A binder for this site faces two chemical tasks. It must satisfy the backbone hydrogen-bonding groups along an exposed strand, and it must cover greasy patches that lie among charged side chains. The target is a class I SAM-dependent methyltransferase from Bacillaceae, possibly one domain of it. All structures and outcomes here are model predictions, not experimental results.

Target: MNYTYLDCLAIFGVGGAHPGGLQLTKEILSREKIDETKSILDAGCGTGQTSAYIAEQYQCHVTSLDCNKIMLDKARQRFSSLHLPIDVKQGSTENLPFDEDLFDMILSESVISFTDVSLTIPEFKRVLKPNGVLLAIEMVL

Starting binder: PHFVLVFVLHNDPEEQTAEARPVLVVDEDDDEEISDEELEARYERAERQADRMSRLLRKYLYQ

In silico complex, binder last:
């Protein structure tokens, strides 16, 4: 692959887990077919910014997971103030607290590179439904 | 300007594709000016990382 496949996005805003922030994530999500019948895992949800967007924009079922309690407490406050019925779980992507074949989509923002990939990817595959989608955004190191 | 990697992976047993691609991000407040040579170097670094991650994803997703 050569550099002539460069996709250029001018992104307004700061914040989120990566360059481009929530605006990049919104653009990538818009290319997928998401509706109110879908169940989506936000794996490494942080303070819940993306989870809230997905729940509001698509009216789908969102589960938000992070290993960091301080982040999850902030996420819970956000979801409560916005009246979003998002399921919140504390856990590690290397050993997800879910049964197999549960999610239509997993969103992973700046998570995989900080994990043992030999554990995280099999866990993502295990909880992902057949024909489900893993959407990952990673920083270039 | 920065590159991020975007991976879209479908859990389809008949399509075992795991492909990452670099996406160039230019924030509105980014006043960094770089040469074409530096931009190309950043792209090539992003491509190498994308290739490594794609191989890891295929290794653990489709085994």
């Amino acid at each position: 692959m050569n550099y002539t496949y460069l996709d250029c996005l001018a992104i307004f805003g700061v914040g989120g887990a990566h360059p481009g922030g929530l605006q990049l994530t919104k653009e990538i999500l818009s290319r997928e077919k998401i509706d109110e019948t879908k169940s989506i895992l936000d794996a490494g949800c942080g303070t819940g910014q993306t989870s809230a967007y997905i729940a509001e924009q698509y009216q789908c079922h969102v589960t938000s997971l992070d290993c960091n309690k301080i982040m999850l407490d902030k996420a819970r406050q956000r979801f409560s103030s916005l009246h979003l019925p998002i399921d919140v779980k504390q856990g590690s992507t290397e050993n997800l607290p879910f049964d197999e074949d549960l999610f239509d989509m997993i969103l992973s923002e700046s998570v995989i590179s900080f994990t043992d990939v030999s554990l995280t990817i099999p866990e993502f595959k295990r909880v992902l439904k057949p024909n489900g989608v893993l959407l990952a955004i990673e920083m270039v190191l | 300007p920065h590159f991020v990697l975007v991976f879209v992976l479908h859990n389809d047993p008949e399509e075992q594709t795991a492909e990452a691609r670099p996406v160039l991000v230019v924030d509105e407040d980014d006043d960094e000016e770089i040469s074409d040579e530096e931009l190309e170097a950043r792209y090539e670094r992003a491509e190498r990382q994308a290739d490594r991650m794609s191989r890891l994803l295929r290794k653990y997703l489709y085994q």

The binder's first strand pairs with target residues 131–138, its second strand runs toward the target's N-terminal loop, and its helix lies against the target helix bearing Ile121. Each candidate is compared with the baseline, the best design so far. Mutations always refer to the binder.

## Candidate 1

Leu24→Met alters a second-strand residue that touches target Cys8 and shares backbone hydrogen bonds with target Asp7 and Leu9. Engineered into the baseline, it is predicted to preserve binding. Methionine holds no steady contact, suggesting that this pairing contributes little.

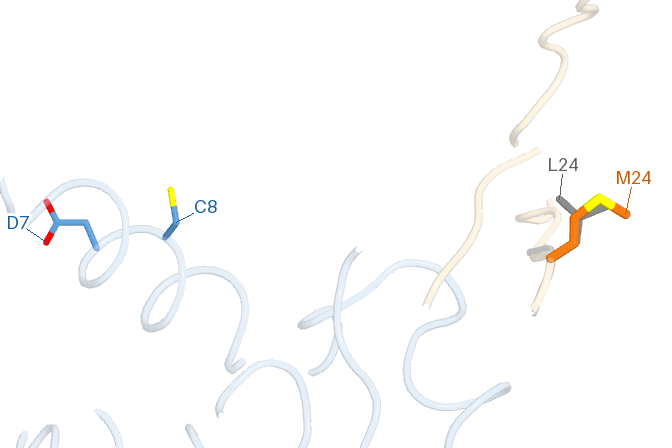
Leu24→Met near target Asp7 and Cys8, with the old side chain gray, the new one orange and target residues blue. Here and below, any dashes link polar atoms that lie close in one sampled model; the text follows the consensus of the predictions, so the two can differ.

## Candidate 2

Leu5→Tyr replaces a first-strand residue that pairs with the backbone of target Glu138 and touches Val140. In this variant, the modelled association is weaker than in the baseline. Tyrosine keeps the pairing but leans on Glu138 instead of Val140, and binder Gln49 loses its hydrogen bond to target Met139. The ring may be too bulky here.

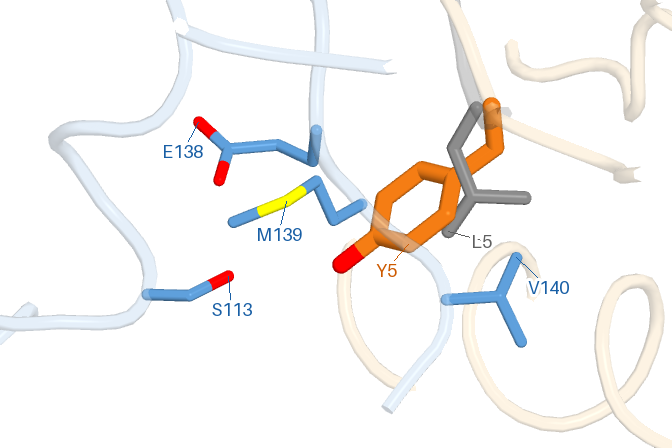
Leu5→Tyr with target Ser113, Glu138, Met139 and Val140.

## Candidate 3

Val23→Leu/Tyr62→Phe changes two peripheral residues: the valine grazes target Asp7, Leu9 and Leu24, and the tyrosine grazes target Lys125. Were the binder to take on both, predicted binding would stay about the same. Leucine only brushes target Leu24 and phenylalanine has no lasting contact, so little seems at stake.

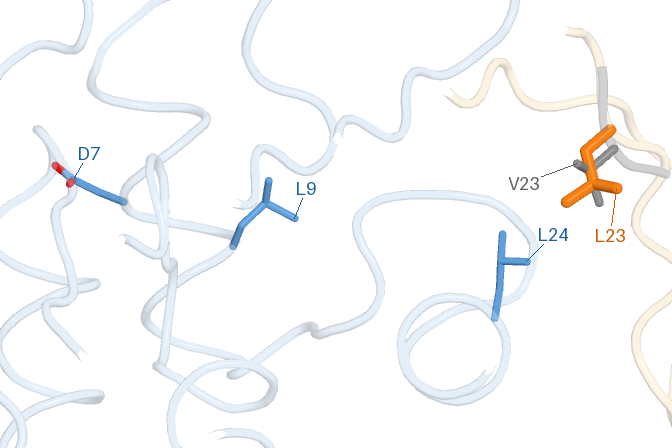
Val23→Leu with target Asp7, Leu9 and Leu24.

## Candidate 4

Leu9→Gln concerns a first-strand residue that meets target Leu134 through both backbone and side chain. It is expected to leave binding as is. Glutamine gives up the nonpolar contact but keeps the backbone hydrogen bond, which is probably what matters.

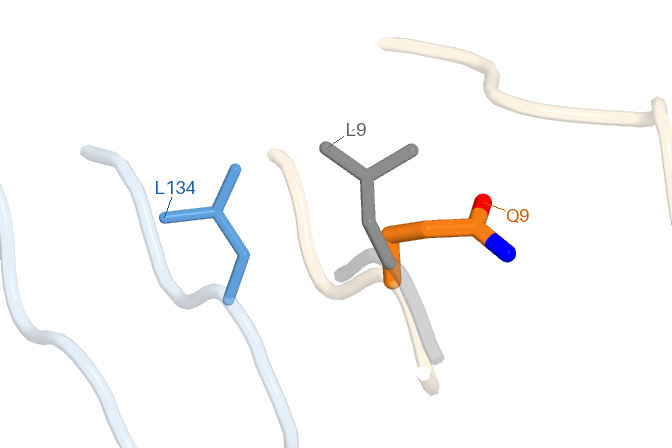
Leu9→Gln beside target Leu134.

## Candidate 5

Leu24→Met/Glu28→Asp revisits the leucine beside target Asp7, Cys8 and Leu9, and shortens a loop glutamate that bonds to the backbone of target Ile11 and touches Phe12. Against the baseline, the computed result is equivalent. Neither new residue keeps a steady contact, so this edge appears dispensable.

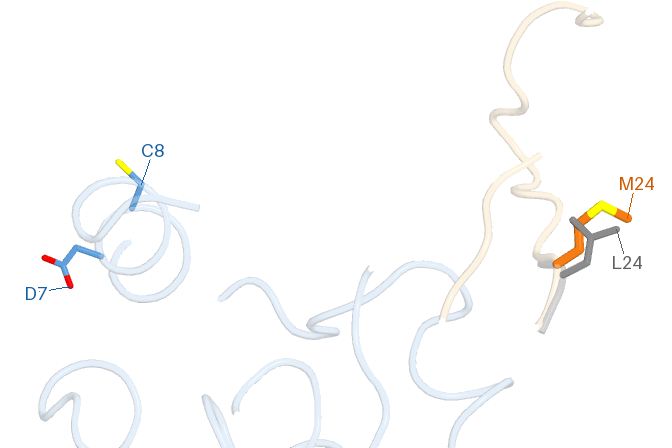
Leu24→Met with target Asp7 and Cys8.

## Candidate 6

Val6→Ile/Glu28→Arg enlarges the residue touching target Ile28 and reverses the charge of the one beside target Ile11 and Phe12. Built into the baseline, the pair is predicted to maintain binding. Both keep their contacts; a backbone hydrogen bond needs no particular side-chain charge.

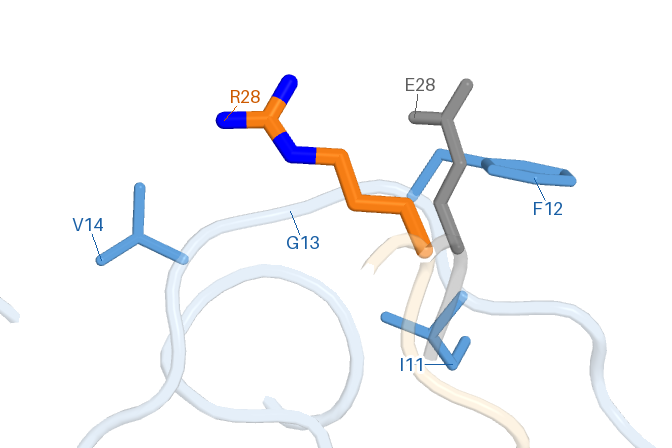
Glu28→Arg with target Ile11, Phe12, Gly13 and Val14.

## Candidate 7

Leu5→Asn/Val8→Arg changes the leucine beside target Glu138 and Val140, along with a valine that only skims target Glu32, Val133, Leu134 and Leu135. In this variant, the predicted association is stronger, and it becomes the baseline.

Asparagine retains the backbone bond to Glu138 but leaves Val140. Arginine lays its hydrocarbon stem against Val133 and Leu135 and forms a salt bridge with Glu32. That match of a long cation to a greasy patch with an acidic rim is a plausible cause, though neither mutation is tested alone.

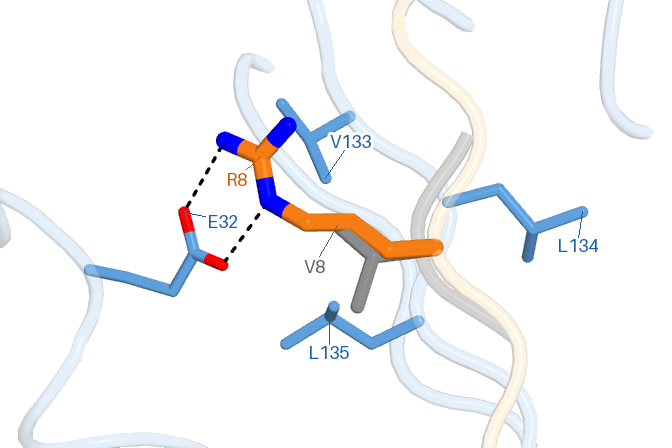
Val8→Arg with target Glu32, Val133, Leu134 and Leu135.

## Candidate 8

Val4→Leu/Asn5→Arg enlarges a valine touching target Leu24 and Met139, and the asparagine paired with target Glu138. Were the binder to adopt both, the predicted result would be a loss of binding. Leucine trades Leu24 for target His18 and Pro19, arginine forms no salt bridge with Glu138, and binder Arg45 loses its hydrogen bond to target Leu141. Crowding is possible, but either mutation could be responsible.

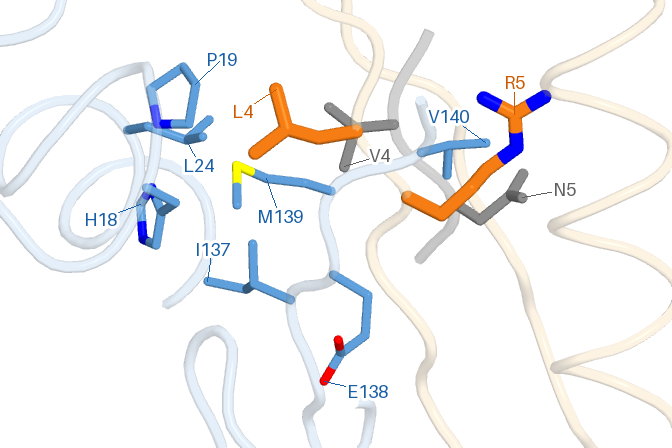
Val4→Leu/Asn5→Arg with target His18, Pro19, Leu24, Glu138 and Met139.

## Candidate 9

Asn11→Phe/Met53→His replaces an asparagine that touches target Leu128 and hydrogen-bonds to the backbone of Lys129, Asn131 and Gly132, plus a helix methionine resting on target Ile112. The pair is expected to weaken binding. Phenylalanine keeps the backbone pairing and reaches Lys125, but its ring cannot supply the bond to Lys129. Histidine leaves Ile112 and just brushes Ser113. Either loss could contribute.

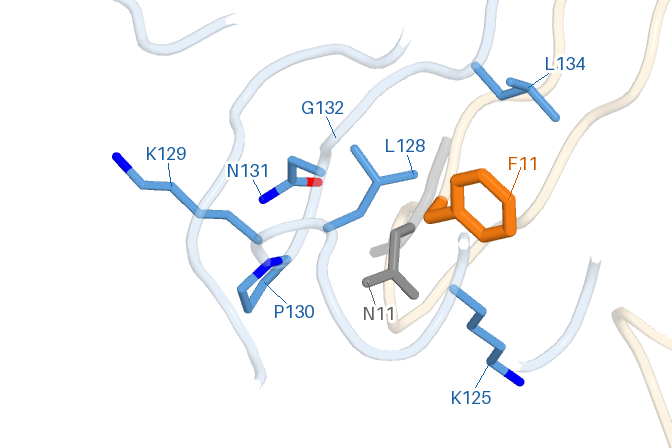
Asn11→Phe with target Lys125, Leu128, Lys129, Asn131 and Gly132.

## Candidate 10

Asn5→His changes only the residue paired with the backbone of target Glu138. Relative to the baseline, predicted binding is far worse. Histidine keeps that bond and touches Val140, but binder Arg45 releases target Leu141 and binder Met53 releases target Ile112. As with tyrosine, a ring here may disturb the binder's helix, although the contacts do not fully explain so large a drop.

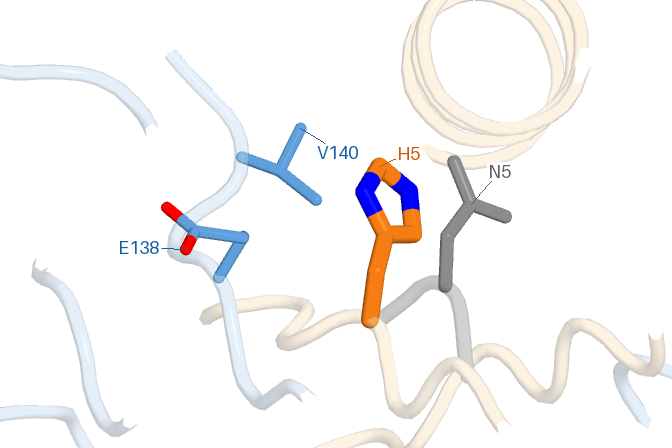
Asn5→His with target Glu138 and Val140.

## Candidate 11

Leu61→Ile alters a helix residue that touches target Ile121 and Lys125 and hydrogen-bonds to the lysine through its own backbone. Introduced into the baseline, it preserves predicted binding. The hydrogen bond goes but both side-chain contacts remain, suggesting that nonpolar coverage matters more.

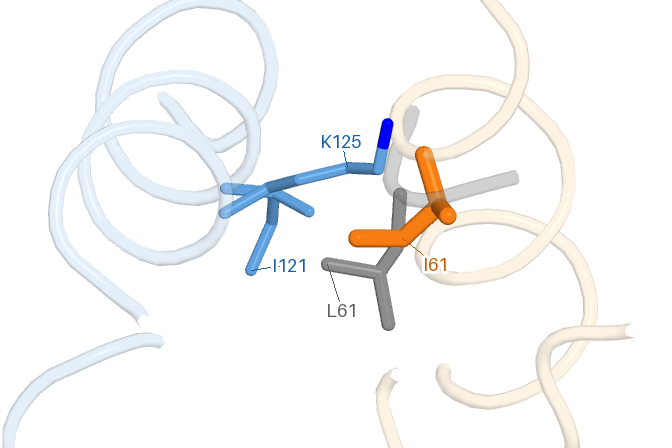
Leu61→Ile with target Ile121 and Lys125.

## Candidate 12

Val6→Arg/Asp27→Asn changes the valine on target Ile28 and a loop aspartate that grazes target Gly20. In this variant, the modelled association is about as strong as before. Arginine still covers Ile28, perhaps with its stem, despite approaching the like charge of target Arg31. Asparagine merely brushes target Gly13.

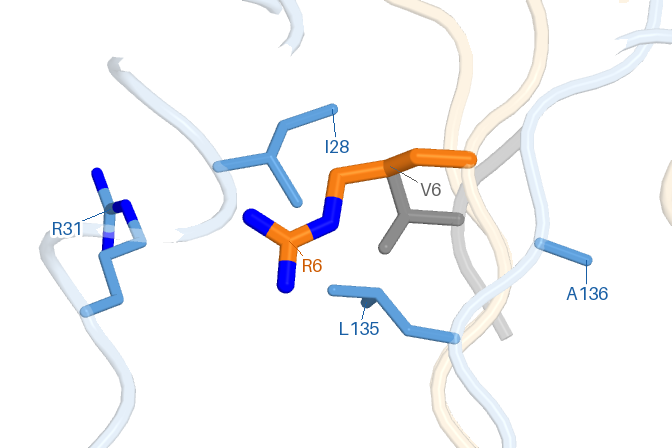
Val6→Arg with target Ile28, Arg31, Leu135 and Ala136.

## Candidate 13

Leu9→Met returns to a residue that now meets target Leu134 only through the backbone. Were the binder to take it on, no change in binding would be expected. Methionine adds side-chain contact with Leu134, again implying that such contact counts for little at this position.

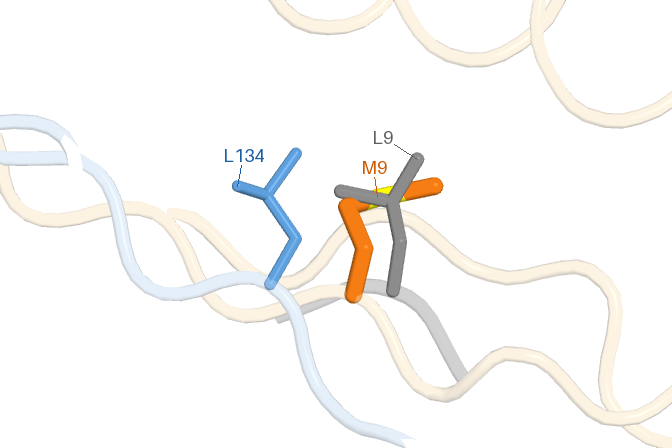
Leu9→Met beside target Leu134.

## Candidate 14

Val4→Ala/Leu9→Ile trims the valine touching target Leu24 and Met139 and reshapes the backbone partner of target Leu134. The pair is expected to leave binding unchanged. Alanine retains only Met139, while isoleucine keeps the pairing and touches Leu134. Position 4 apparently need not be large.

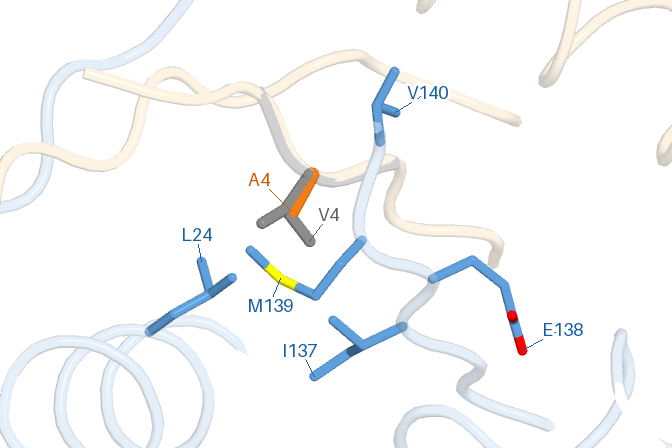
Val4→Ala with target Leu24 and residues 137–140, the old binder laid onto the new pose.

## Candidate 15

Asp12→His/Glu28→Met changes two loop residues: the aspartate skims target Asn131, and the glutamate has no steady partner in this baseline. The computed comparison is about even. Histidine still skims Asn131, while methionine touches target Ala10, Ile11 and Phe12 and bonds to the Ile11 backbone. Extra contacts at this edge seem to add little.

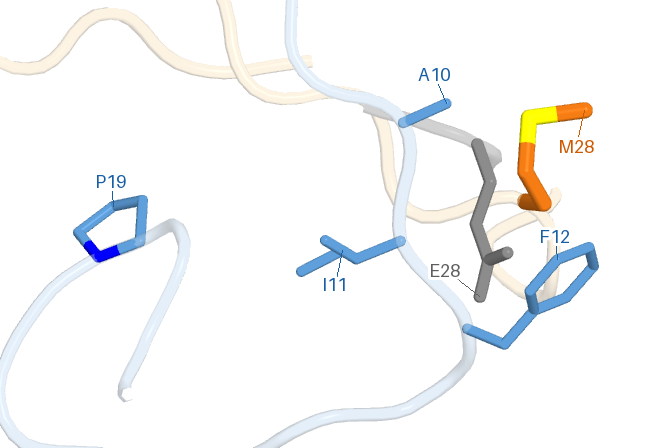
Glu28→Met with target Ala10, Ile11, Phe12 and Pro19.

## Candidate 16

Leu61→Phe replaces the helix leucine lying against target Ile121 and Lys125. Engineered into the baseline, it is predicted to tighten binding and is carried forward. The ring keeps the old contacts and extends to target Leu128 and Leu134, while binder Asn11 gains a hydrogen bond to the Leu128 backbone. Phenylalanine probably fills a nonpolar hollow between the target's helix and strand that leucine and isoleucine cannot span.

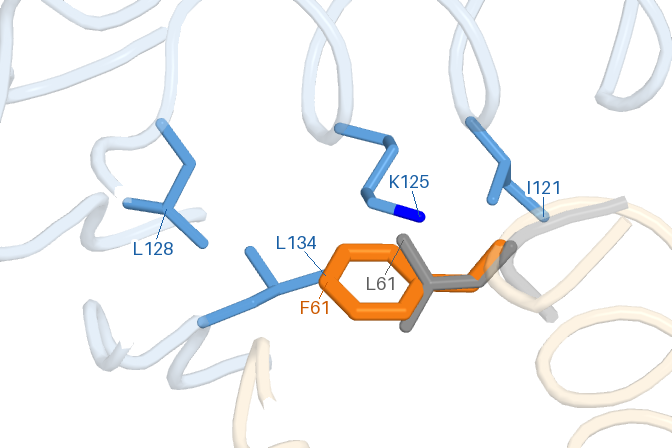
Leu61→Phe with target Ile121, Lys125, Leu128 and Leu134.

## Candidate 17

His10→Arg/Tyr60→Leu changes a histidine that touches target Asn131 and bonds to its backbone, and a tyrosine covering target Val117, Ser118, Ile121 and Pro122. In this variant, the predicted association is stronger, making it the new baseline.

Arginine hydrogen-bonds to Asn131 and also rests against Val133. Leucine covers the tyrosine's patch except for Pro122. Longer reach on the strand or a neater fit on the helix could explain the gain, but the two cannot be separated. It comes even though binder Met53 leaves target Ile112 and binder Phe61 loses its hydrogen bond to target Lys125.

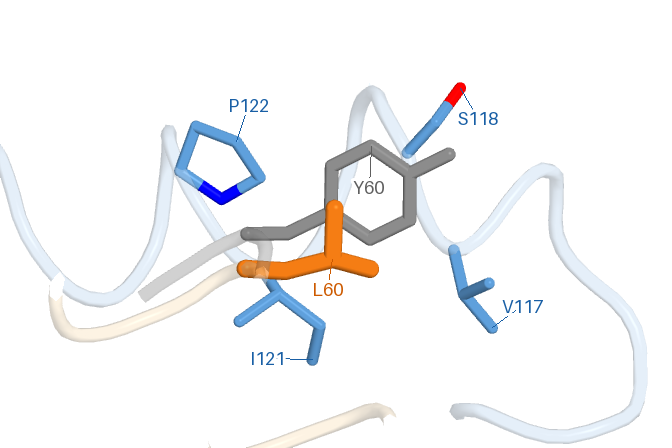
Tyr60→Leu with target Val117, Ser118, Ile121 and Pro122.

## Candidate 18

Val6→Arg, now alone, replaces the valine against target Ile28. Were the binder to adopt it, predicted binding would hold level. Arginine keeps the contact, so a hydrocarbon stem seems sufficient here.

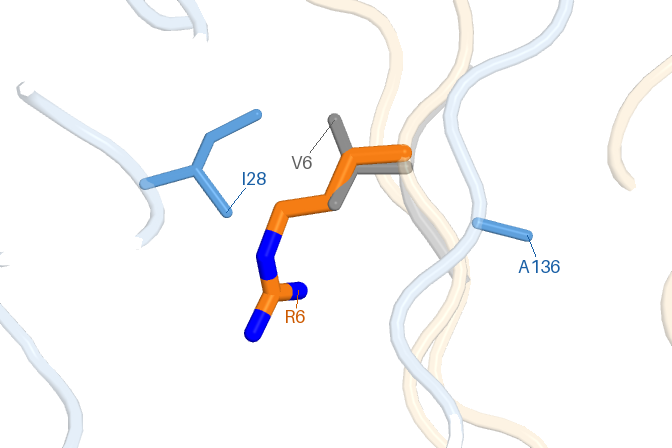
Val6→Arg with target Ile28 and Ala136.

## Candidate 19

Val26→Glu alters a loop residue whose backbone bonds to target Ile11. It is expected to leave binding as is. Glutamate makes no lasting contact, consistent with a loose attachment along this loop.

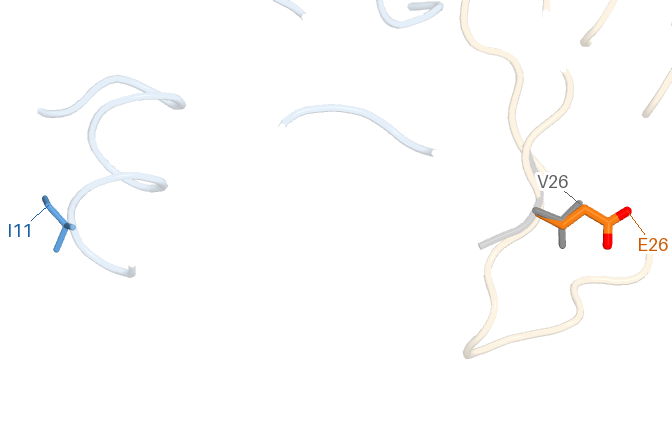
Val26→Glu near target Ile11.

## What the target asks of a binder

The best design is candidate 17, carrying Leu5→Asn/Val8→Arg/His10→Arg/Tyr60→Leu/Leu61→Phe. It is predicted to bind far better than the start, with a confidently modelled interface.

Final binder: PHFVNVFRLRNDPEEQTAEARPVLVVDEDDDEEISDEELEARYERAERQADRMSRLLRKLFYQ

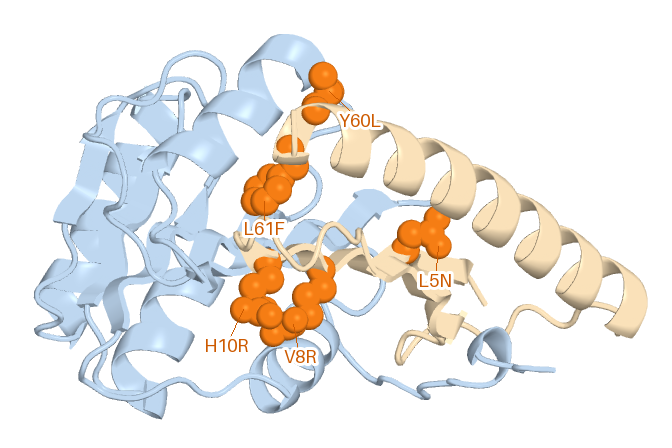
The final complex, with the target pale blue, the binder pale orange and side chains that differ from the start as orange spheres.

The predictions favor a strand whose positions 5, 7, 9 and 11 pair with the backbone of target Glu138, Ala136, Leu134 and Asn131–Gly132. They favor long, basic side chains at binder positions 8 and 10, reaching across target Val133 to Glu32 and Asn131, although each arrived with a second mutation. On the helix, they favor leucines at binder positions 57 and 60 over target Ile121 and, best supported, phenylalanine at 61 reaching target Leu128 and Leu134.

Binder positions 6 and 9, and those varied between 23 and 28, appear tolerant, with nothing gained from the substitutions tried. The clearest thing to avoid is a ring at binder position 5, where compact asparagine serves. More tentatively, the predictions argue against enlarging positions 4 and 5 together, and for keeping a polar side chain at 11 that can hydrogen-bond to the target's backbone.